# Fitting a minibinder to 5-hydroxyisourate hydrolase

The surface this binder covers on bacterial 5-hydroxyisourate hydrolase is mostly beta strand, bordered by loops. Valines and alanines offer small hydrophobic footholds, with aromatic, polar and charged side chains around them. The binder is a 69-residue miniprotein with an N-terminal loop and two helices. Every structure and binding effect described here is computed, not measured.

Target sequence: MTKITTHVLDTSRGIAAQNVPVVLYQQHDDYWDVVAANNTGKDGRISEFATQNRELTPGIYKLKFETKEYFDHHSITTFFPFVEIVFTVNKGEHYHVPLLLSPFGYSAYRGS

Starting binder: SGIHAKPSTLRVLARLLREALQRYREASRAARSGSPRDLREERSARHQLNNAIAVARAALREYRRQQRQ

A model of the two together, with the target as the first chain:
Amino acid sequence: MTKITTHVLDTSRGIAAQNVPVVLYQQHDDYWDVVAANNTGKDGRISEFATQNRELTPGIYKLKFETKEYFDHHSITTFFPFVEIVFTVNKGEHYHVPLLLSPFGYSAYRGS
Amino acid sequence: SGIHAKPSTLRVLARLLREALQRYREASRAARSGSPRDLREERSARHQLNNAIAVARAALREYRRQQRQ
């Protein structure tokens, strides 16, 4: 069963980034379909998106992290209005896609 | 699955639904021109609105089911 997870770390403060809104999309023709939306928990994680039992089919997916909303809540100036990470999903795999986040930079990768 | 719909999730989905509706209304007005480009944009915006509605309805249904348990 395909599973998508993430973990947001606020590297500028050395803490997990709690309450970051994240939307999961799947590419469809010339637009993005919303699949699910969650906020990161106290530990900065989304361990399971609320897909409402929708099967995650193979295709191109995007995570949109509302990082400016997060930094604005903490009165921190940031360069990016949001961060989007696009990746390919194949059937039967777990895709852990963490975001290392600071106000003026970020890094994303496929974790384990 | 077992994924619970949360109030914060419903708020995010409601915002996305409002944005999709606004995009569709704008695209619908532009499509009155009849141009192929504007008609394509209207179809795309309509699909995204229908998708957002479907996702939001499913999440609300699950939230209500959880409340009855």

Each mutant is built on, and compared with, the best design so far, called the parent. Swaps always refer to binder residues.

## The start of helix 1

Gain, loss or no change from Ser8Glu/Thr9Gln? A predicted loss. In the parent, Ser8 grazes target Asn39, and binder Thr9 sits at the fringe of target Ala37 and Asn38. The mutant has no reliable bound arrangement. Longer side chains may crowd this spot, but neither swap can be blamed alone.

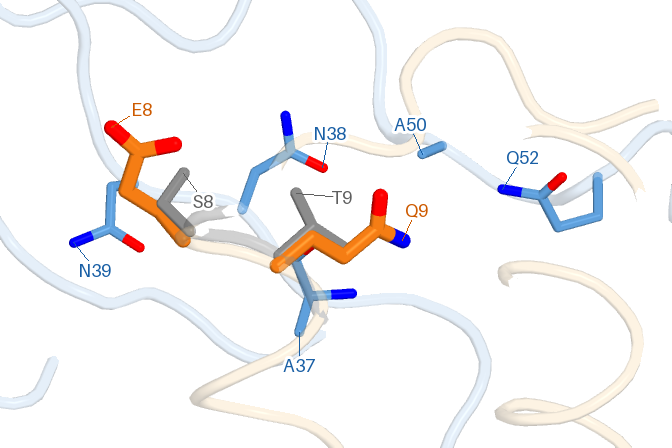
Ser8Glu/Thr9Gln laid onto the parent's pose, with old side chains in gray, new ones in orange, and target residues, including Ala37, Asn38 and Asn39, in blue. Here and below, any dashes link polar atoms that lie close in one sampled model; a bond that most other predictions lack is treated as absent in the text.

## Along helix 2

Is Gln48Trp a gain or a loss for binding? Seemingly a large loss, by prediction. The parent's Gln48 hydrogen-bonds to the backbone of target Trp32. With tryptophan there, the binder can no longer be placed with confidence, so the bulky ring may be hard to accommodate against the strand.

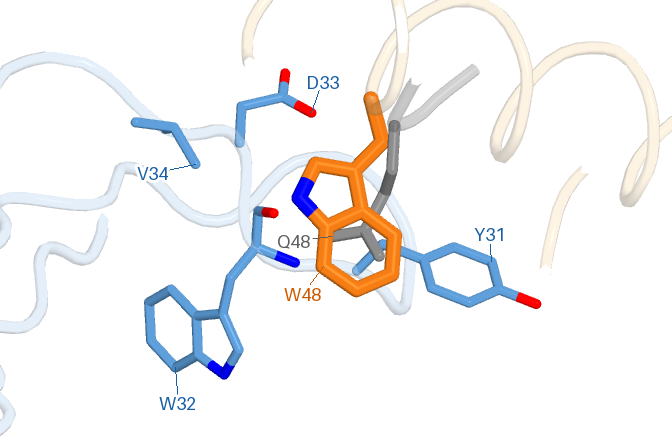
Gln48Trp beside target Tyr31, Trp32, Asp33 and Val34.

Which way does Gln48Ile shift affinity? Neither way; computed affinity is about the same. Isoleucine cannot make glutamine's hydrogen bond and instead rests against target Tyr31. The binder shifts, gaining hydrogen bonds from its Ser8 and Thr9 to target Asn39 while losing contacts that include its Arg15 salt bridge to target Glu69. These changes may offset each other, and the parent stays.

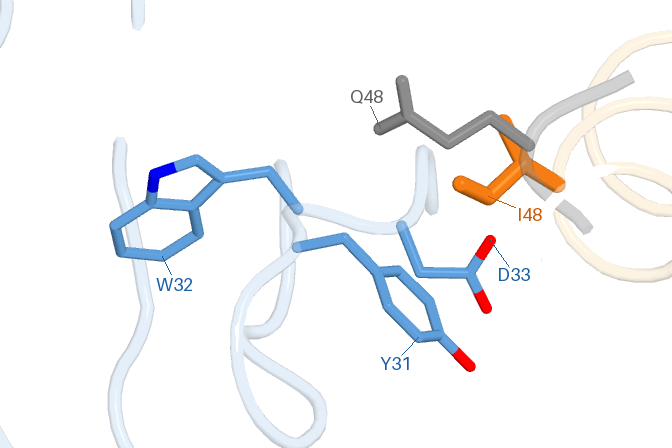
Gln48Ile with target Tyr31, Trp32 and Asp33.

Is binding lost with Glu62Asn? No, it is predicted to be preserved. Binder Glu62 lies against target Gln52, whereas the shorter asparagine finds no lasting partner. The pose shifts again, with helix 1 trading some packing for hydrogen bonds to target Asn39. The glutamate's contact looks dispensable, but the swap is not kept.

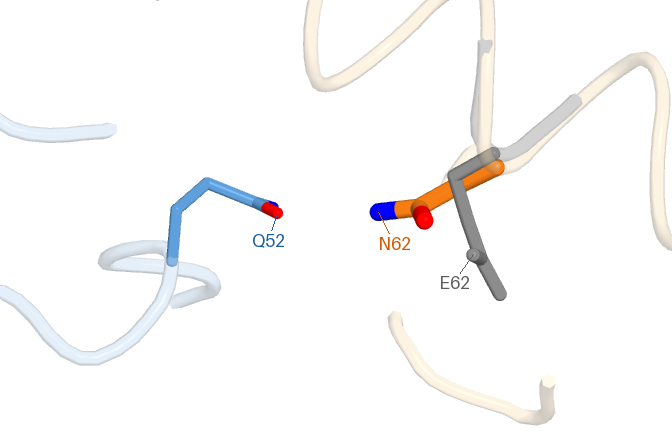
Glu62Asn near target Gln52, with the parent laid onto the new pose.

Does Ser44Lys compromise recognition of the target? No, modelled recognition improves. Serine only brushes target Tyr31. Lysine packs against that residue and forms a salt bridge with target Asp30, so its hydrocarbon stem and positive tip appear well matched to an aromatic ring beside an acid. Elsewhere, binder Arg11 pairs with target Glu69, and binder Val12 moves from target Ala37 to Pro21. This mutant becomes the parent.

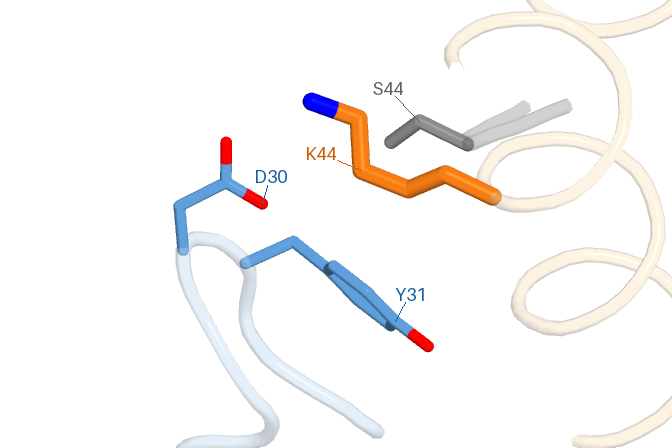
Ser44Lys beside target Asp30 and Tyr31.

Is Asn51Ser likely to make the binder stickier? Yes, much stickier, by prediction. Asparagine leans on target Asp33 and hydrogen-bonds to the backbone of target Val34. Serine replaces those contacts with a hydrogen bond to Asp33, and binder Val55 gains packing against target Ala36. A hydroxyl is a good partner for a carboxylate, and the smaller residue may let the helix settle more snugly on the strand. Asn51Ser joins Ser44Lys in the parent.

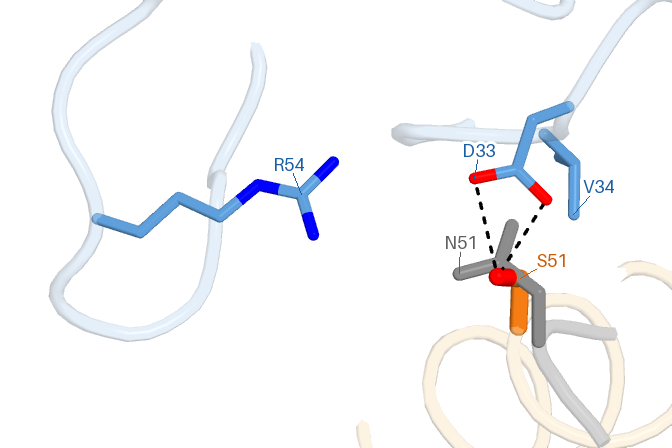
Asn51Ser with target Asp33, Val34 and Arg54.

## The middle of helix 1

Gain, loss or no change from Leu16Tyr? A large predicted loss. The parent's Leu16 sits against target Val23. Tyrosine keeps that contact, packs against target Lys64, and hydrogen-bonds to target Lys64 and Glu66. The added contacts don't explain the result, though fitting a larger, more polar group here may carry a cost.

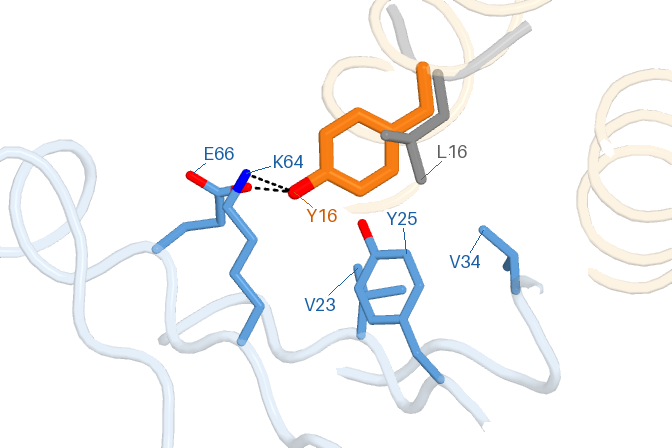
Leu16Tyr among target Val23, Tyr25, Val34, Lys64 and Glu66.

Would you call Leu16Ser a gain or a loss? Seemingly a large loss in computed binding. Serine scarcely reaches target Val23 and Tyr25. Binder Glu19 gains a salt bridge to target Lys64, but binder Gln48 loses its bond to the target backbone. Together with the tyrosine result, this suggests that the site prefers a medium-sized hydrophobic side chain. Leucine stays.

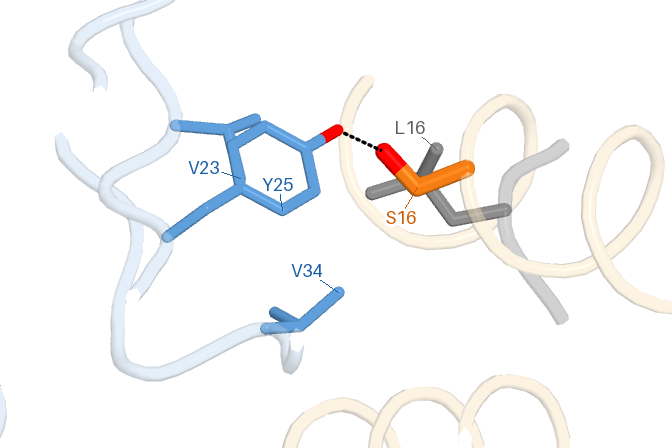
Leu16Ser facing target Val23, Tyr25 and Val34.

## The binder's loops

In which direction does Gly2Asn move affinity? Neither; predicted affinity is essentially unchanged. Glycine makes only glancing contact with target Asn38 and Glu48. Asparagine hydrogen-bonds to target Ser47 and, through its backbone, to target Asn38. Such bonds near a chain end may do little more than replace bonds to water. The parent keeps glycine.

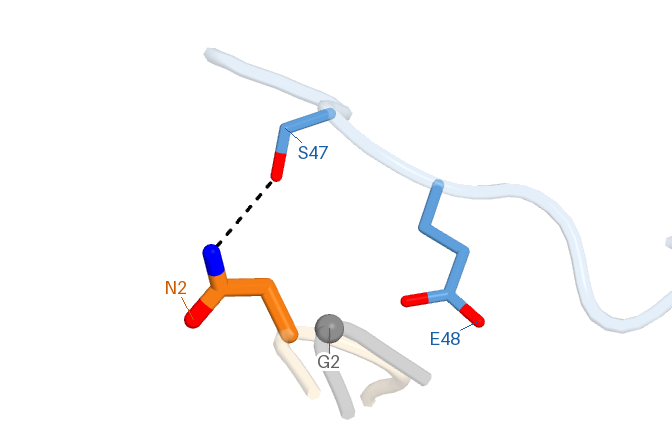
Gly2Asn near target Ser47 and Glu48.

Is binding lost with Ser35Asp? No, it is expected to hold about level. Binder position 35 lies in the loop between the helices, and neither side chain steadily engages the target. Binder Ile3 loses its packing against target Glu48 at no evident cost. The swap is not carried forward.

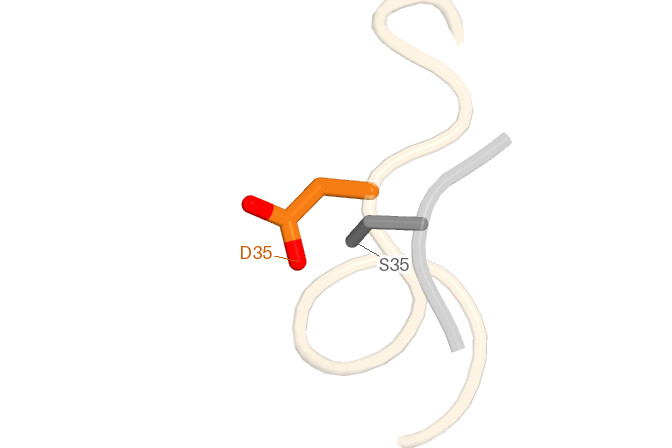
Ser35Asp, with no target residue close enough to draw.

## Contacts spread across the interface

Does Arg15Met/Lys44Ala compromise recognition? Yes, predicted recognition is severely compromised. In the current parent, Arg15 forms a salt bridge with target Glu66, though it also lies near the like-charged target Lys64. Binder Lys44 engages target Asp30 and Tyr31. The swaps remove both positive charges, and no dependable pose emerges. Losing the salt bridges is a plausible cause, but each swap's share is unknown.

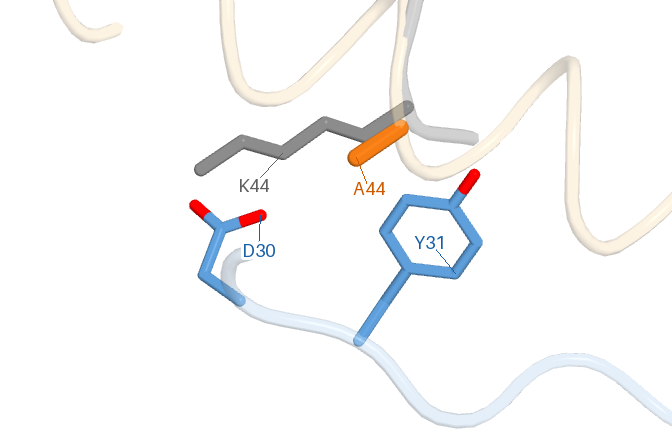
The Lys44Ala swap beside target Asp30 and Tyr31.

Is His4Asn/Ala52Arg likely to make the binder stickier? No, it is modelled as less sticky. Binder position 4 keeps its backbone hydrogen bond to target Asn38 and adds packing and a hydrogen bond at target Asn39. Arginine presses on target Val34, which alanine hardly reaches. However, binder Ile3 comes off target Glu48, and binder Gln48 loses its bond to target Trp32. Those losses may outweigh the local gains, and the pair is dropped.

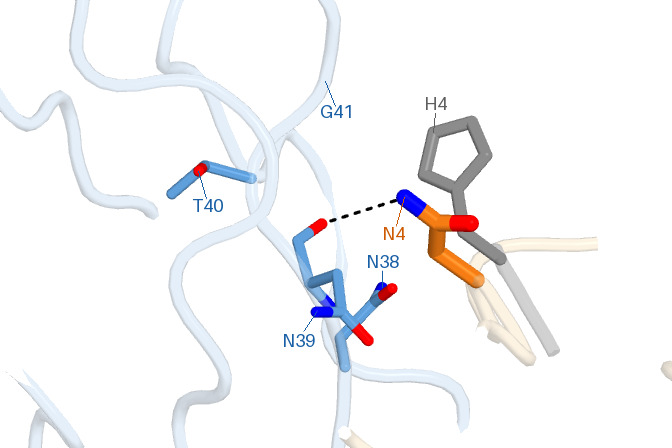
The His4Asn swap with target Asn38, Asn39, Thr40 and Gly41.

## Where the N-terminal loop meets helix 1

Gain, loss or no change from Ala5Ile/Ser8Ala? A large predicted gain. Binder Ala5 has no steady partner, and isoleucine only skims target Ala37, Asn38 and Asn39. At binder position 8, alanine gives up serine's hydrogen bond to target Asn39 and lightly touches target Pro21 and Glu69.

The firmer new contacts come from neighbours. The backbones of binder His4 and Lys6 now hydrogen-bond to target Asn39, and Lys6 packs against target Asn19. The pair may help the loop settle around Asn39, though neither swap can take the credit alone. Both enter the parent.

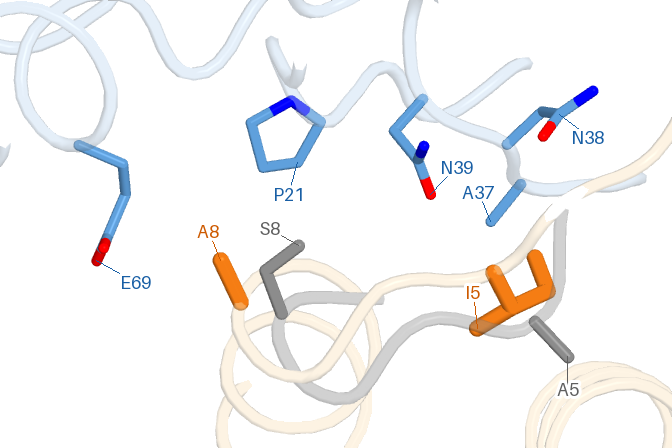
Ala5Ile/Ser8Ala with target Pro21, Ala37, Asn38, Asn39 and Glu69.

## The helices against the strands

On this parent, is Gln48Trp a gain or a loss? Seemingly a loss in predicted binding. Glutamine now packs against target Tyr31 as well as bonding to the backbone of target Trp32. Tryptophan forfeits that bond and spreads over target His28, Tyr31 and Asp33. Binder Arg23 gains contact with Tyr31, but binder His47 loses it, and the salt bridge from binder Lys44 to target Asp30 breaks. The ring appears to fit at its neighbours' expense.

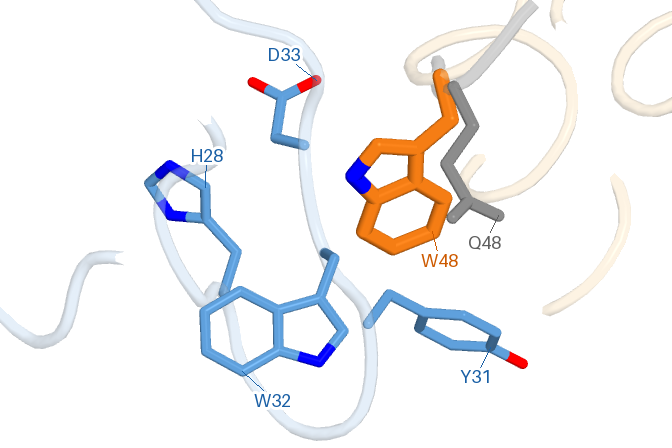
Gln48Trp among target His28, Tyr31, Trp32 and Asp33.

Which way does Val12Leu/Gln48Met shift affinity? Downward; affinity is expected to drop. At binder position 12, leucine keeps valine's contact with target Pro21 and exchanges target Glu66 for Val23 and Ala37. Methionine stays against target Tyr31 but lacks glutamine's hydrogen bond. The backbones of binder His4 and Lys6 also lose their bonds to target Asn39, although other bonds form nearby. Either swap could be responsible, and neither is kept.

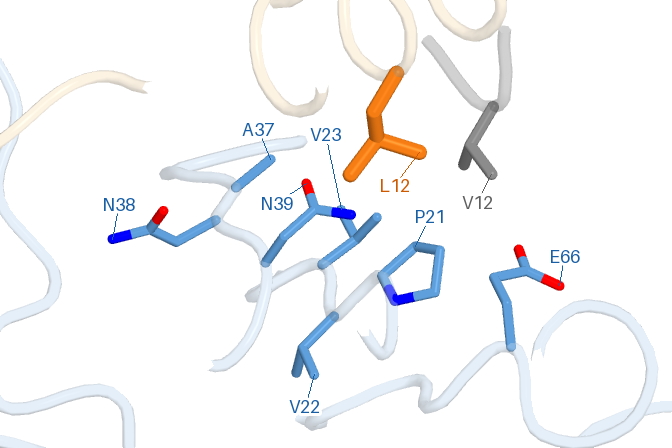
The Val12Leu swap with target residues including Pro21, Val23, Ala37 and Glu66.

## The edges of the interface

Is binding lost with His4Arg? No, computed binding is preserved. Both residues hydrogen-bond to target Asn39 through the binder's backbone, which probably explains why this side-chain change matters so little. The parent retains histidine.

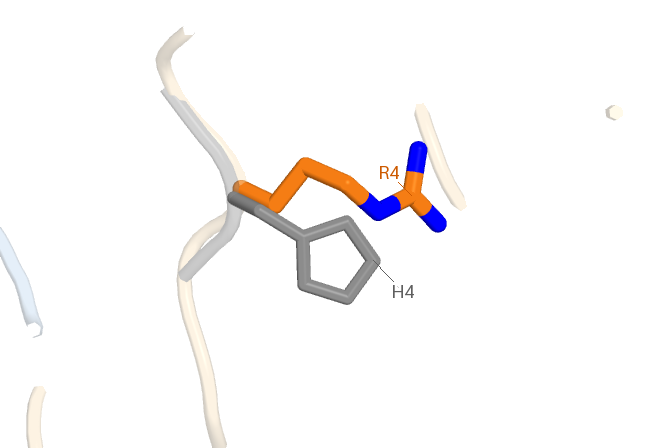
His4Arg, with no target residue near enough to be shown.

Does Lys44Arg compromise recognition? No, modelled recognition is about the same. Arginine keeps the packing against target Tyr31 but loses the salt bridge to target Asp30. Binder Glu41 also no longer sits close to that aspartate, and relief from their repulsion may compensate. Alternatively, a long side chain against the ring may matter more than the salt bridge. Lysine stays.

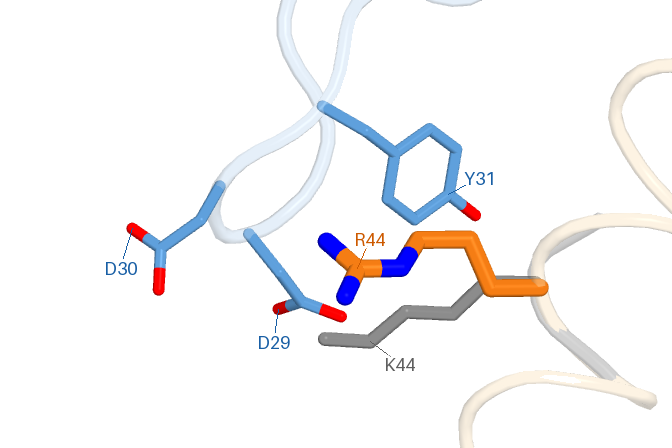
Lys44Arg beside target Asp29, Asp30 and Tyr31.

## The whole interface

The best design overall carries Ala5Ile/Ser8Ala/Ser44Lys/Asn51Ser. It is predicted to bind far better than the starting binder, and its interface is modelled with confidence.

Its sequence: SGIHIKPATLRVLARLLREALQRYREASRAARSGSPRDLREERKARHQLNSAIAVARAALREYRRQQRQ

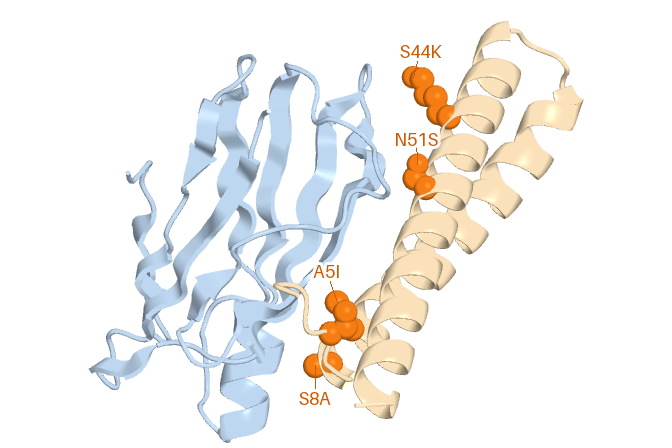
The whole final complex, with the target in pale blue, the binder in pale orange, and side chains that differ from the start as orange spheres.

On helix 2, the predictions favor a long, positive side chain at position 44, beside target Asp30 and Tyr31, and a small hydrogen-bonding serine at 51, facing target Asp33. Glutamine suits binder position 48, where it reaches the target backbone, although isoleucine does about as well in the starting design. Binder His47 and Val55 add contacts along the same strand, but neither is varied here.

On helix 1, they favor leucine at 16 against target Val23, with binder Val12 and Arg15 retained near target Pro21 and Glu66. Toward the N-terminus, they favor isoleucine at 5 together with alanine at 8, in a design whose loop backbone bonds to target Asn39.

The predictions argue against tryptophan at binder position 48, tyrosine or serine at 16, the longer polar pair at 8 and 9, and removing the charges at 15 and 44 together. Extra contacts alone are a poor guide on this surface, so judge each swap by what happens to the rest of the interface as well.